The target was a bacterial phosphoglycerate mutase: MKIGLVRHFKVKKDNPGMALLSQKEVMQWFAEYDEADIKTGEVDLGGIAWTRCYASDLPRAVKTAETIYDGENIRTAALREIPIYPVFRGEAKMPFWCWAFILRVAWLLNHPSQLEGKKAVQARISTLLDDILLKGGEDVLIVGHAAFMLFMRKELVNRGFRGPALRTIANGRLYVFEKAEGSEIGL

The starting binder was a nanobody, numbered sequentially along its chain: QVQLQESGGGLVQAGGSLRLSCAASGQTSSIKIMGWFRQAPGKEREFVALIIWSSGSAYYADSVQGRFTISRDNAETTVYLQMNSLKPEDTAVYYCAAKDGPLSDPDILTIYWGQGTQVTVSS

This is the structural model for those sequences.
Amino acid sequence: MKIGLVRHFKVKKDNPGMALLSQKEVMQWFAEYDEADIKTGEVDLGGIAWTRCYASDLPRAVKTAETIYDGENIRTAALREIPIYPVFRGEAKMPFWCWAFILRVAWLLNHPSQLEGKKAVQARISTLLDDILLKGGEDVLIVGHAAFMLFMRKELVNRGFRGPALRTIANGRLYVFEKAEGSEIGL
Amino acid sequence: QVQLQESGGGLVQAGGSLRLSCAASGQTSSIKIMGWFRQAPGKEREFVALIIWSSGSAYYADSVQGRFTISRDNAETTVYLQMNSLKPEDTAVYYCAAKDGPLSDPDILTIYWGQGTQVTVSS
Repeated sequence: MKIGLVRHFKVKKDNPGMALLSQKEVMQWFAEYDEADIKTGEVDLGGIAWTRCYASDLPRAVKTAETIYDGENIRTAALREIPIYPVFRGEAKMPFWCWAFILRVAWLLNHPSQLEGKKAVQARISTLLDDILLKGGEDVLIVGHAAFMLFMRKELVNRGFRGPALRTIANGRLYVFEKAEGSEIGL
Repeated sequence: QVQLQESGGGLVQAGGSLRLSCAASGQTSSIKIMGWFRQAPGKEREFVALIIWSSGSAYYADSVQGRFTISRDNAETTVYLQMNSLKPEDTAVYYCAAKDGPLSDPDILTIYWGQGTQVTVSS
């Protein structure tokens, strides 16, 4: 059984660059990012006959799945990116990536401000994969998000899947995971 | 693989000063941000200051603005935190952090941490 992971195509929303933003302005930027259109392209699907497709219900993933998969995809909130929540009260202004660093550190440390922590993310990945694997027997394409896919990869490996050991996840690129079937047929 | 080592912590009286250092070693060429976080007993670890490696631009939490200064030494991949006008509320373990990878990708973070250095400010 093969599971293909694809991160959505690049979003049509420019990085704010060096502009100084409040935390509120950064949270608004993320809200706009969630609604923005994508820069469509092509994905090499590896010559594999993908028979099911699951997609995050966020617009960027839905539009990617509709572009790369001929057929009906199953849309689910269970594939959404790990959400970011504000962590400070105050008037500090910083460039976008300074805020991105601070907010993701808060998540990695299980800060109480981050309402969906690691345990909750692992639980929804486990439930989703249980459902996908129960239906069994076919090759499945999953269109999702970078941070969530890092944790999904860990769970796939724990379940006996083998696949690329990637440190980063490129937009619009296929990553194939295969479960060991046992010994090859000897002659 | 990046390793971070903090130094310069200690005991100081209120109104005093300390300078913390954090040296990065290993595959440091990909580091984009370095910074400081702190954790007081029974509290959550909180942001203190960061520096963008390429530009040297520095940013601070409201609680330390004007009292603390972060700086860098490019040659040794080292950051410093100059802490002036210290208050008892600044008592914490101070942790160095570094981020590598693309700054423009909001979905992916790789964070390296030091083991921490204790700062104690007596009243």

All structures and changes in binding described here were predicted by computer, not measured.

The first trial changed leucine 50 to alanine in the binder's CDR2. Leu50 had rested against Cys98, Phe101 and Ile102 on a target helix. Predicted binding dropped, and the starting design remained the running best. Of those three residues, alanine reached only Phe101, so its methyl group was probably too short to cover this surface.

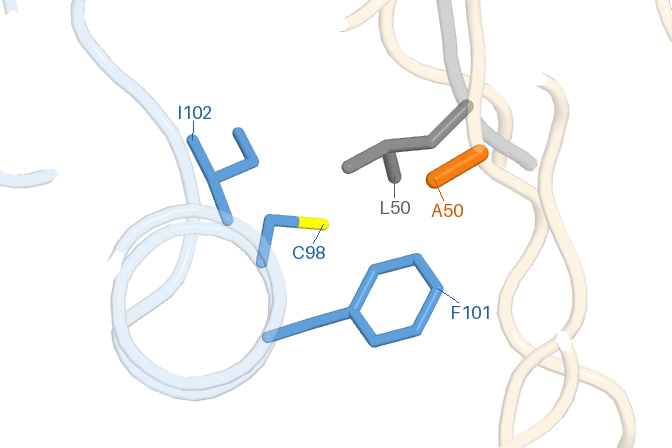
Leucine 50 to alanine, with the old side chain gray, the new one orange, and target Cys98, Phe101 and Ile102 blue. These views use one predicted model apiece and draw its polar contacts as dashes; the text follows the consensus of the predictions, so the two can differ.

The second trial changed tyrosine 59 to tryptophan, also in CDR2. Tyr59 had touched the target's Leu20, Met94, Pro95 and Cys98. Compared with the running best, this produced looser predicted binding. Tryptophan met the same residues, while the binder's Phe47 lost target Met94 and its Asp62 lost a hydrogen bond to the backbone of target Glu91. The larger ring may have disturbed nearby framework contacts.

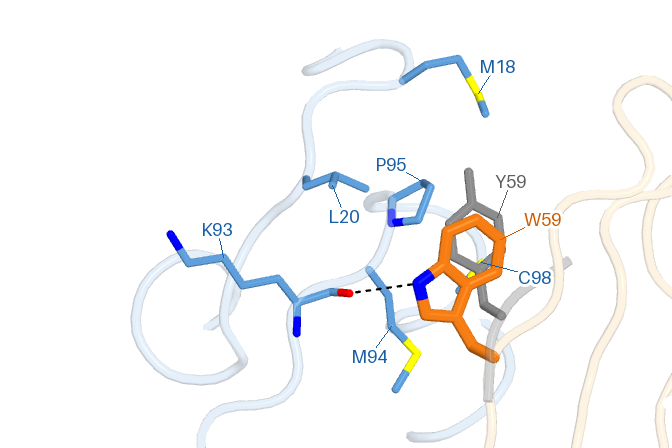
Tyrosine 59 to tryptophan, near target Leu20, Met94, Pro95 and Cys98.

The third trial combined tyrosine 59 to glutamate with isoleucine 111 to leucine in CDR3. Tyr59 had covered the patch around target Met94, and Ile111 had lain against target Phe101, Val105 and Leu108. Modelled with the target, the variant seemed a much weaker binder. It could not be placed reliably, leaving its contacts unknown. A charge on a nonpolar patch was a plausible cost, but neither change was tested alone.

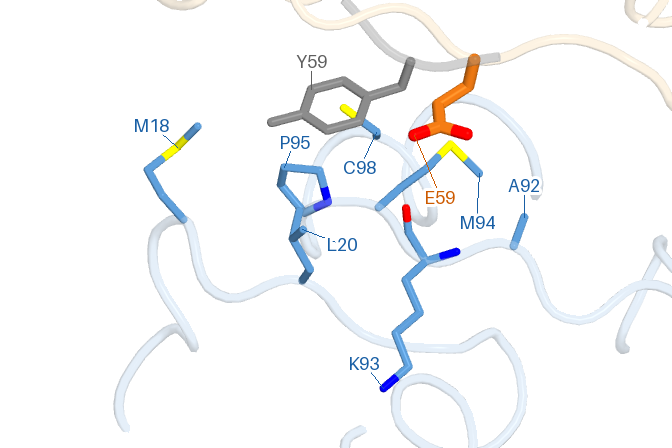
Tyrosine 59 to glutamate, near target Leu20, Met94 and Pro95.

The fourth trial changed isoleucine 52 to phenylalanine in CDR2, where Ile52 had touched only target Cys98. The variant was predicted to bind less strongly. The ring added target Met18, Pro95 and Trp97, but the binder's framework lost contacts with target His111, Met94 and Glu91. Making room for the ring apparently cost more than it returned.

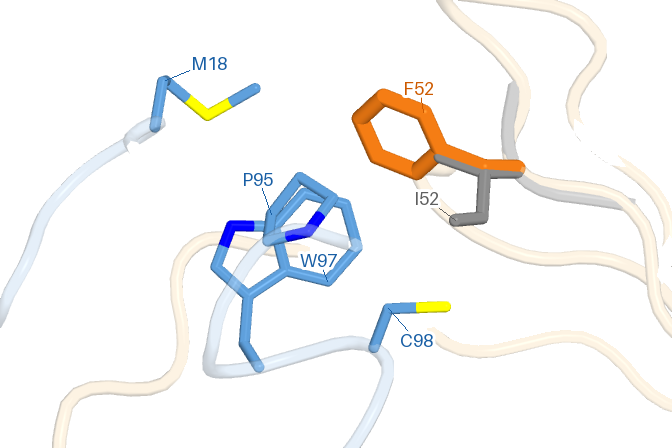
Isoleucine 52 to phenylalanine, with the old binder laid onto the new pose, near target Met18, Pro95, Trp97 and Cys98.

The fifth trial changed leucine 103 to isoleucine in CDR3, at a contact with target Trp97. In predicted binding the two designs tied, and the running best stayed. Isoleucine kept the contact, suggesting that either branched shape sufficed.

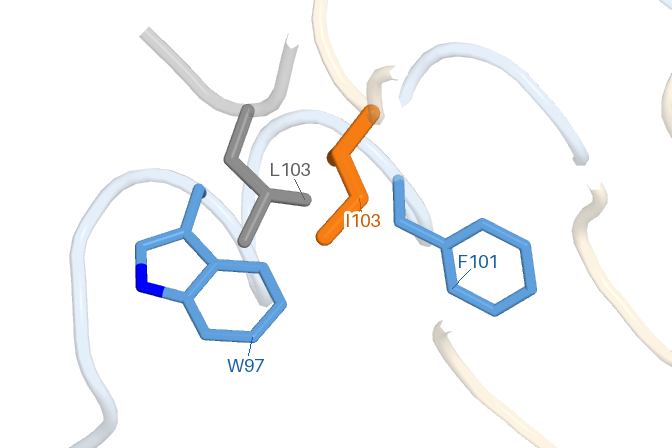
Leucine 103 to isoleucine, near target Trp97 and Phe101.

The sixth trial paired leucine 50 to phenylalanine with aspartate 107 to isoleucine in CDR3. Leu50 had sat on the target helix around Phe101, while Asp107 had only grazed target Ala146. The pair yielded a binder expected to grip less firmly. No trustworthy arrangement of the complex emerged, so contacts could not explain the loss or assign it to either change.

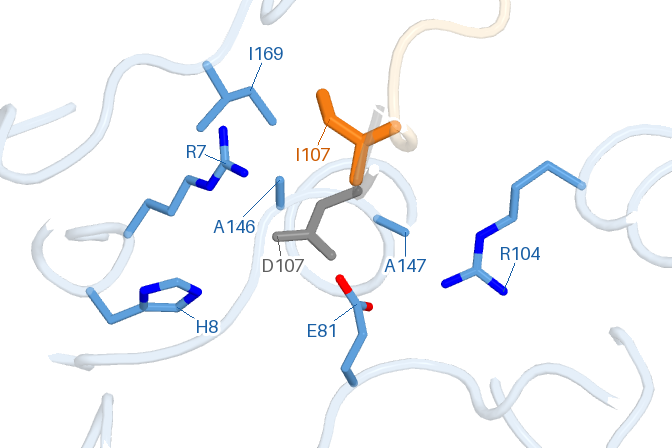
Aspartate 107 to isoleucine, near target Arg7, Glu81 and Ala146.

The seventh trial changed lysine 99 to leucine in CDR3, where Lys99 had leaned on target Phe101. Predicted binding rose sharply, and the variant became the running best. Leucine kept that contact, while the binder's Ile33 gained target Trp97 and Cys98 and its Phe37 gained target Ile102. Removing a charge beside an aromatic ring probably let these nonpolar surfaces settle together.

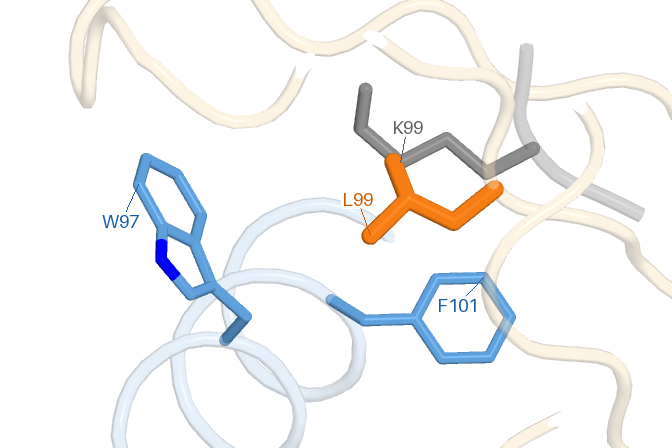
Lysine 99 to leucine, near target Trp97 and Phe101.

The eighth trial combined tyrosine 59 to tryptophan with leucine 99 to serine. Tyr59 had been touching target Leu20, Met94 and Pro95, and Leu99 target Phe101. Against the running best, the pair produced far looser predicted binding. Tryptophan added target Cys98 and serine still met Phe101, but the binder's Phe37 lost target Ile102 and its Ala97 lost Phe101. A small polar residue probably covered Phe101 poorly, though tryptophan had already been unfavorable alone.

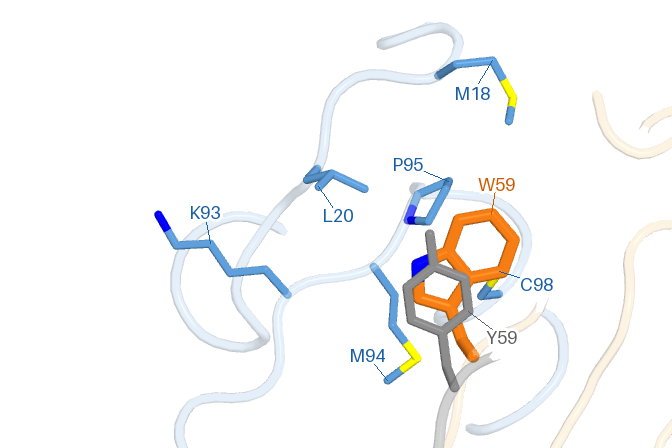
Tyrosine 59 to tryptophan, near target Leu20, Met94, Pro95 and Cys98.

The ninth trial changed isoleucine 108 to leucine in CDR3. Ile108 had contacted target Arg7, on a strand, and Ile169. The modelled variant appeared to be a much weaker binder. Leucine gave up both partners for target Ala146, and the binder's Trp113 lost target Leu108. Moving the side chain's branch apparently spoiled its fit within the loop as it then stood.

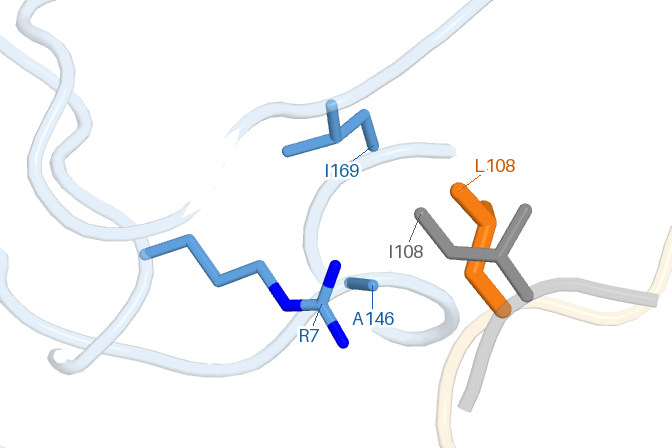
Isoleucine 108 to leucine, near target Arg7, Ala146 and Ile169.

The tenth trial paired leucine 99 to aspartate with isoleucine 111 to phenylalanine. Both old residues had touched target Phe101, and Ile111 also target Arg104, Val105 and Leu108. The variant was predicted to bind far less strongly. The new residues kept those partners and the binder's Asp100 gained a salt bridge to target Arg167, but its Ile33 and Ala97 lost helix contacts. Returning a charge to position 99 was a likely cost, although the bulkier phenylalanine could have contributed.

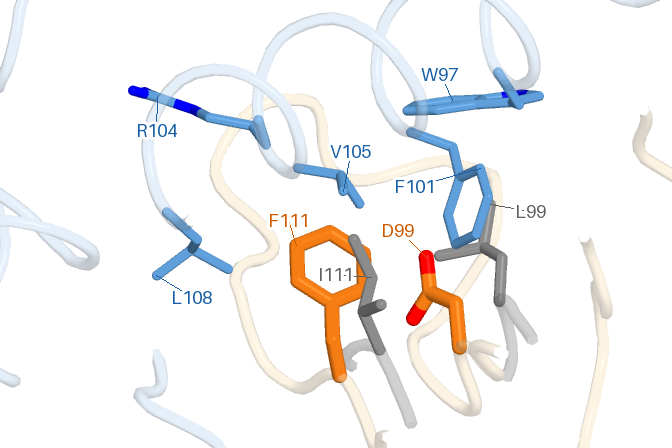
Leucine 99 to aspartate and isoleucine 111 to phenylalanine, near target Phe101, Arg104, Val105 and Leu108.

The eleventh trial changed aspartate 105 to tryptophan in CDR3. Asp105 had formed a salt bridge with target Arg7. In predicted binding, the advantage went to the running best. Tryptophan lay against target Phe30, Ile84, Phe96, Ala100 and Arg104, but the binder shifted, with its Phe37 and Ala97 losing helix contacts. The new packing apparently did not repay the lost charge pair and the displacement.

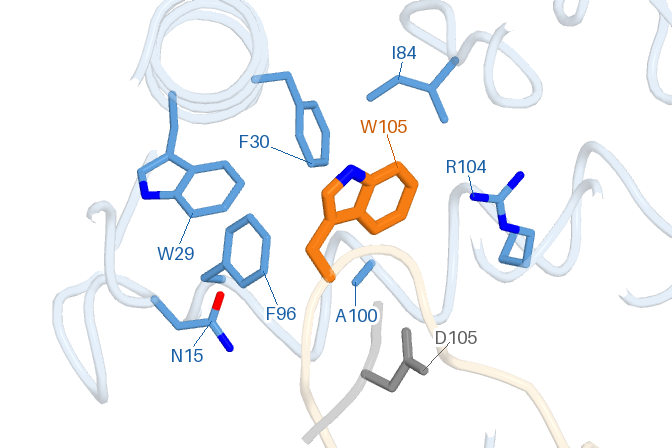
Aspartate 105 to tryptophan, with the old binder laid onto the new pose, near target Phe30, Ile84, Phe96 and Arg104.

The twelfth trial combined aspartate 107 to arginine with isoleucine 108 to leucine. Asp107 had formed a salt bridge with target Arg7 and a hydrogen bond with target Tyr33, but lay near the like charge of target Glu81. Ile108 had touched target Arg7 and Ile169. The pair yielded a binder expected to grip more firmly, and both changes entered the running best. Arginine lay along target Glu81, Ile82, Ile84 and Ala147 and hydrogen bonded to the Ile82 backbone, while leucine met target Ala146, Ala147 and Leu150. Since this leucine had been costly alone, arginine evidently made the difference, perhaps by relieving repulsion and reseating the loop. Arginine was never tried without it.

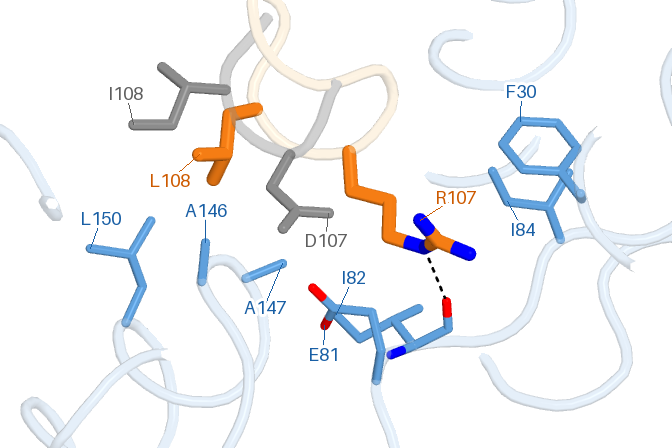
Aspartate 107 to arginine and isoleucine 108 to leucine, with the old binder laid onto the new pose, near target Glu81, Ile82, Ala147 and Leu150.

The thirteenth trial paired tyrosine 59 to lysine with isoleucine 111 to proline. Tyr59 had covered target Leu20, Met94, Pro95 and Cys98, and Ile111 target Phe101, Arg104 and Val105. Predicted binding fell steeply. The binder's position was too uncertain for its contacts to be read. Either a charge on the nonpolar patch or proline's constraint on the backbone could have been responsible.

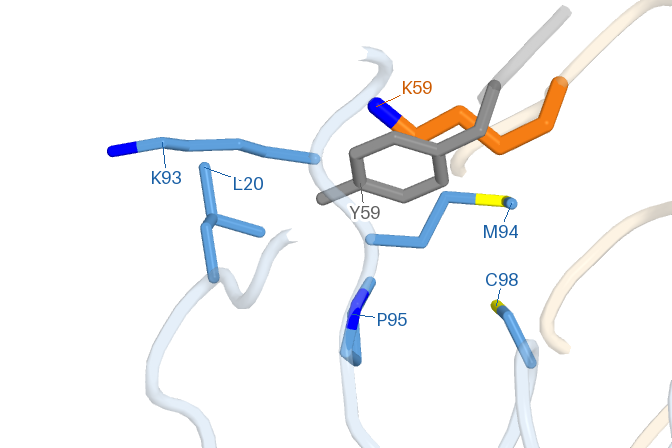
Tyrosine 59 to lysine, near target Leu20, Met94, Pro95 and Cys98.

The fourteenth trial combined isoleucine 33 to phenylalanine in CDR1 with alanine 97 to threonine in CDR3. Both old residues had touched target Phe101, and Ile33 also target Cys98. Compared with the running best, the changes produced much looser predicted binding. These contacts survived and phenylalanine added target Trp97, but the binder's Arg107 and Leu109 lost hydrogen bonds to target Ile82 and Arg104, respectively. Extra bulk at either position may have displaced CDR3.

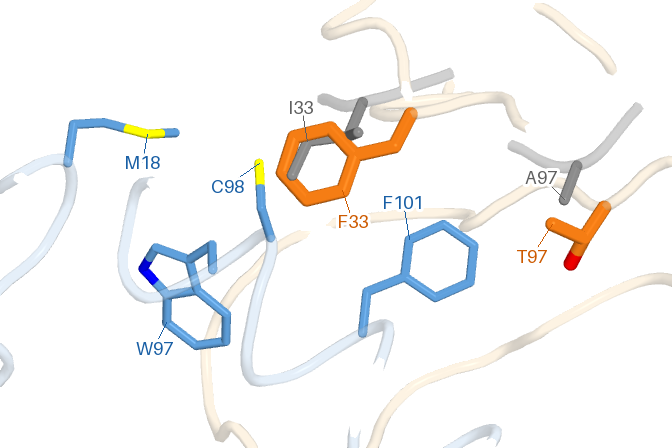
Isoleucine 33 to phenylalanine and alanine 97 to threonine, near target Trp97, Cys98 and Phe101.

The fifteenth trial changed proline 106 to isoleucine and leucine 109 to tryptophan, both in CDR3. Pro106 had nestled against target Phe30, Phe96 and Trp97. Leu109 had touched target Trp97, Ala100 and Arg104, hydrogen bonding to the last through its backbone. In the modelled complex, the variant seemed a far weaker binder. Isoleucine reached only target Ala100, and tryptophan gained target Phe101 but lost Arg104. Losing proline's rigidity, adding a large ring, or both may have reshaped the loop.

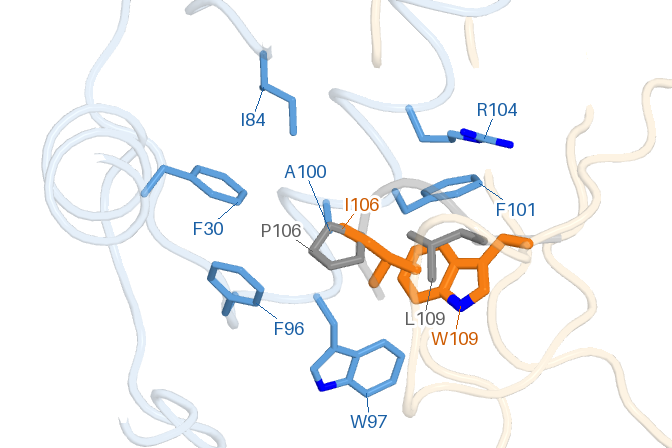
Proline 106 to isoleucine and leucine 109 to tryptophan, near target Phe30, Phe96, Trp97 and Arg104.

The sixteenth trial paired leucine 50 to asparagine with aspartate 100 to glutamate in CDR3. Leu50 had touched target Cys98, Phe101 and Ile102, whereas Asp100 had no consistent partner. The variant was predicted to bind more strongly and became the running best. Asparagine kept Cys98 and Phe101 and added a hydrogen bond to the Cys98 backbone, which alanine's side chain could not have offered. Glutamate found no consistent partner either, making asparagine the likelier contributor, though the two were not separated.

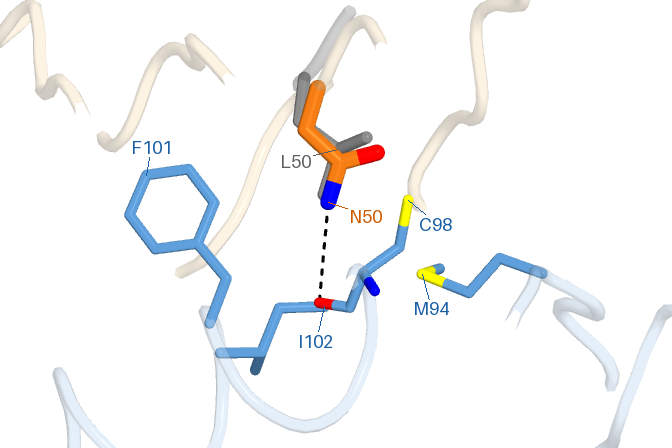
Leucine 50 to asparagine, near target Cys98, Phe101 and Ile102.

That variant was the best overall, with a confidently modelled interface and far stronger predicted binding than the starting design. It carried Asn50, Leu99, Glu100, Arg107 and Leu108: QVQLQESGGGLVQAGGSLRLSCAASGQTSSIKIMGWFRQAPGKEREFVANIIWSSGSAYYADSVQGRFTISRDNAETTVYLQMNSLKPEDTAVYYCAALEGPLSDPRLLTIYWGQGTQVTVSS

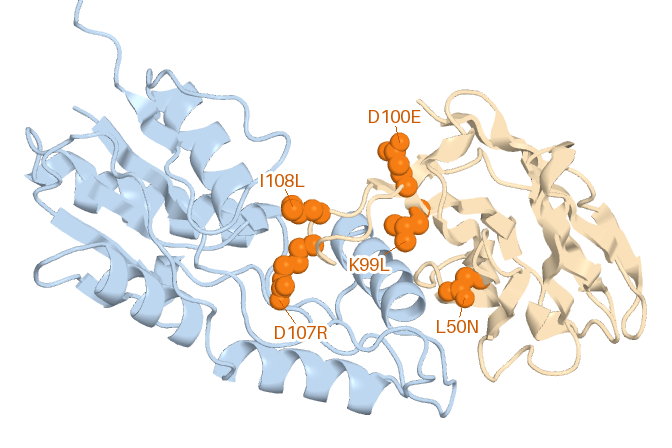
The whole final complex, with the target pale blue, the binder pale orange, and side chains differing from the start as orange spheres.

For this target, the predictions favored close, mostly nonpolar coverage of its helix from Trp97 to Leu109. The binder supplied this through Ile33, Ala97, Leu99, Leu109 and Ile111, supported by framework Phe37, Phe47 and Trp113. Leucine at position 99 gave the clearest single gain. Tyrosine at binder position 59 suited the target's Leu20, Met94 and Pro95, and position 103 accepted leucine or isoleucine.

Polar groups were favored where they had specific partners: binder Asp105 with target Arg7, binder Asn50 with the target's Cys98 backbone, and binder Arg107 with its Ile82 backbone, beside Glu81. Binder Pro106 fitted an aromatic cluster, and binder Leu108 was favored only alongside Arg107.

The predictions argued against alanine at binder position 50, larger rings at 52, 59 and 105, and, less certainly, charge at 59 or charged and small polar residues at 99. They favored preserving the fit of the whole interface over adding contacts at any one side chain.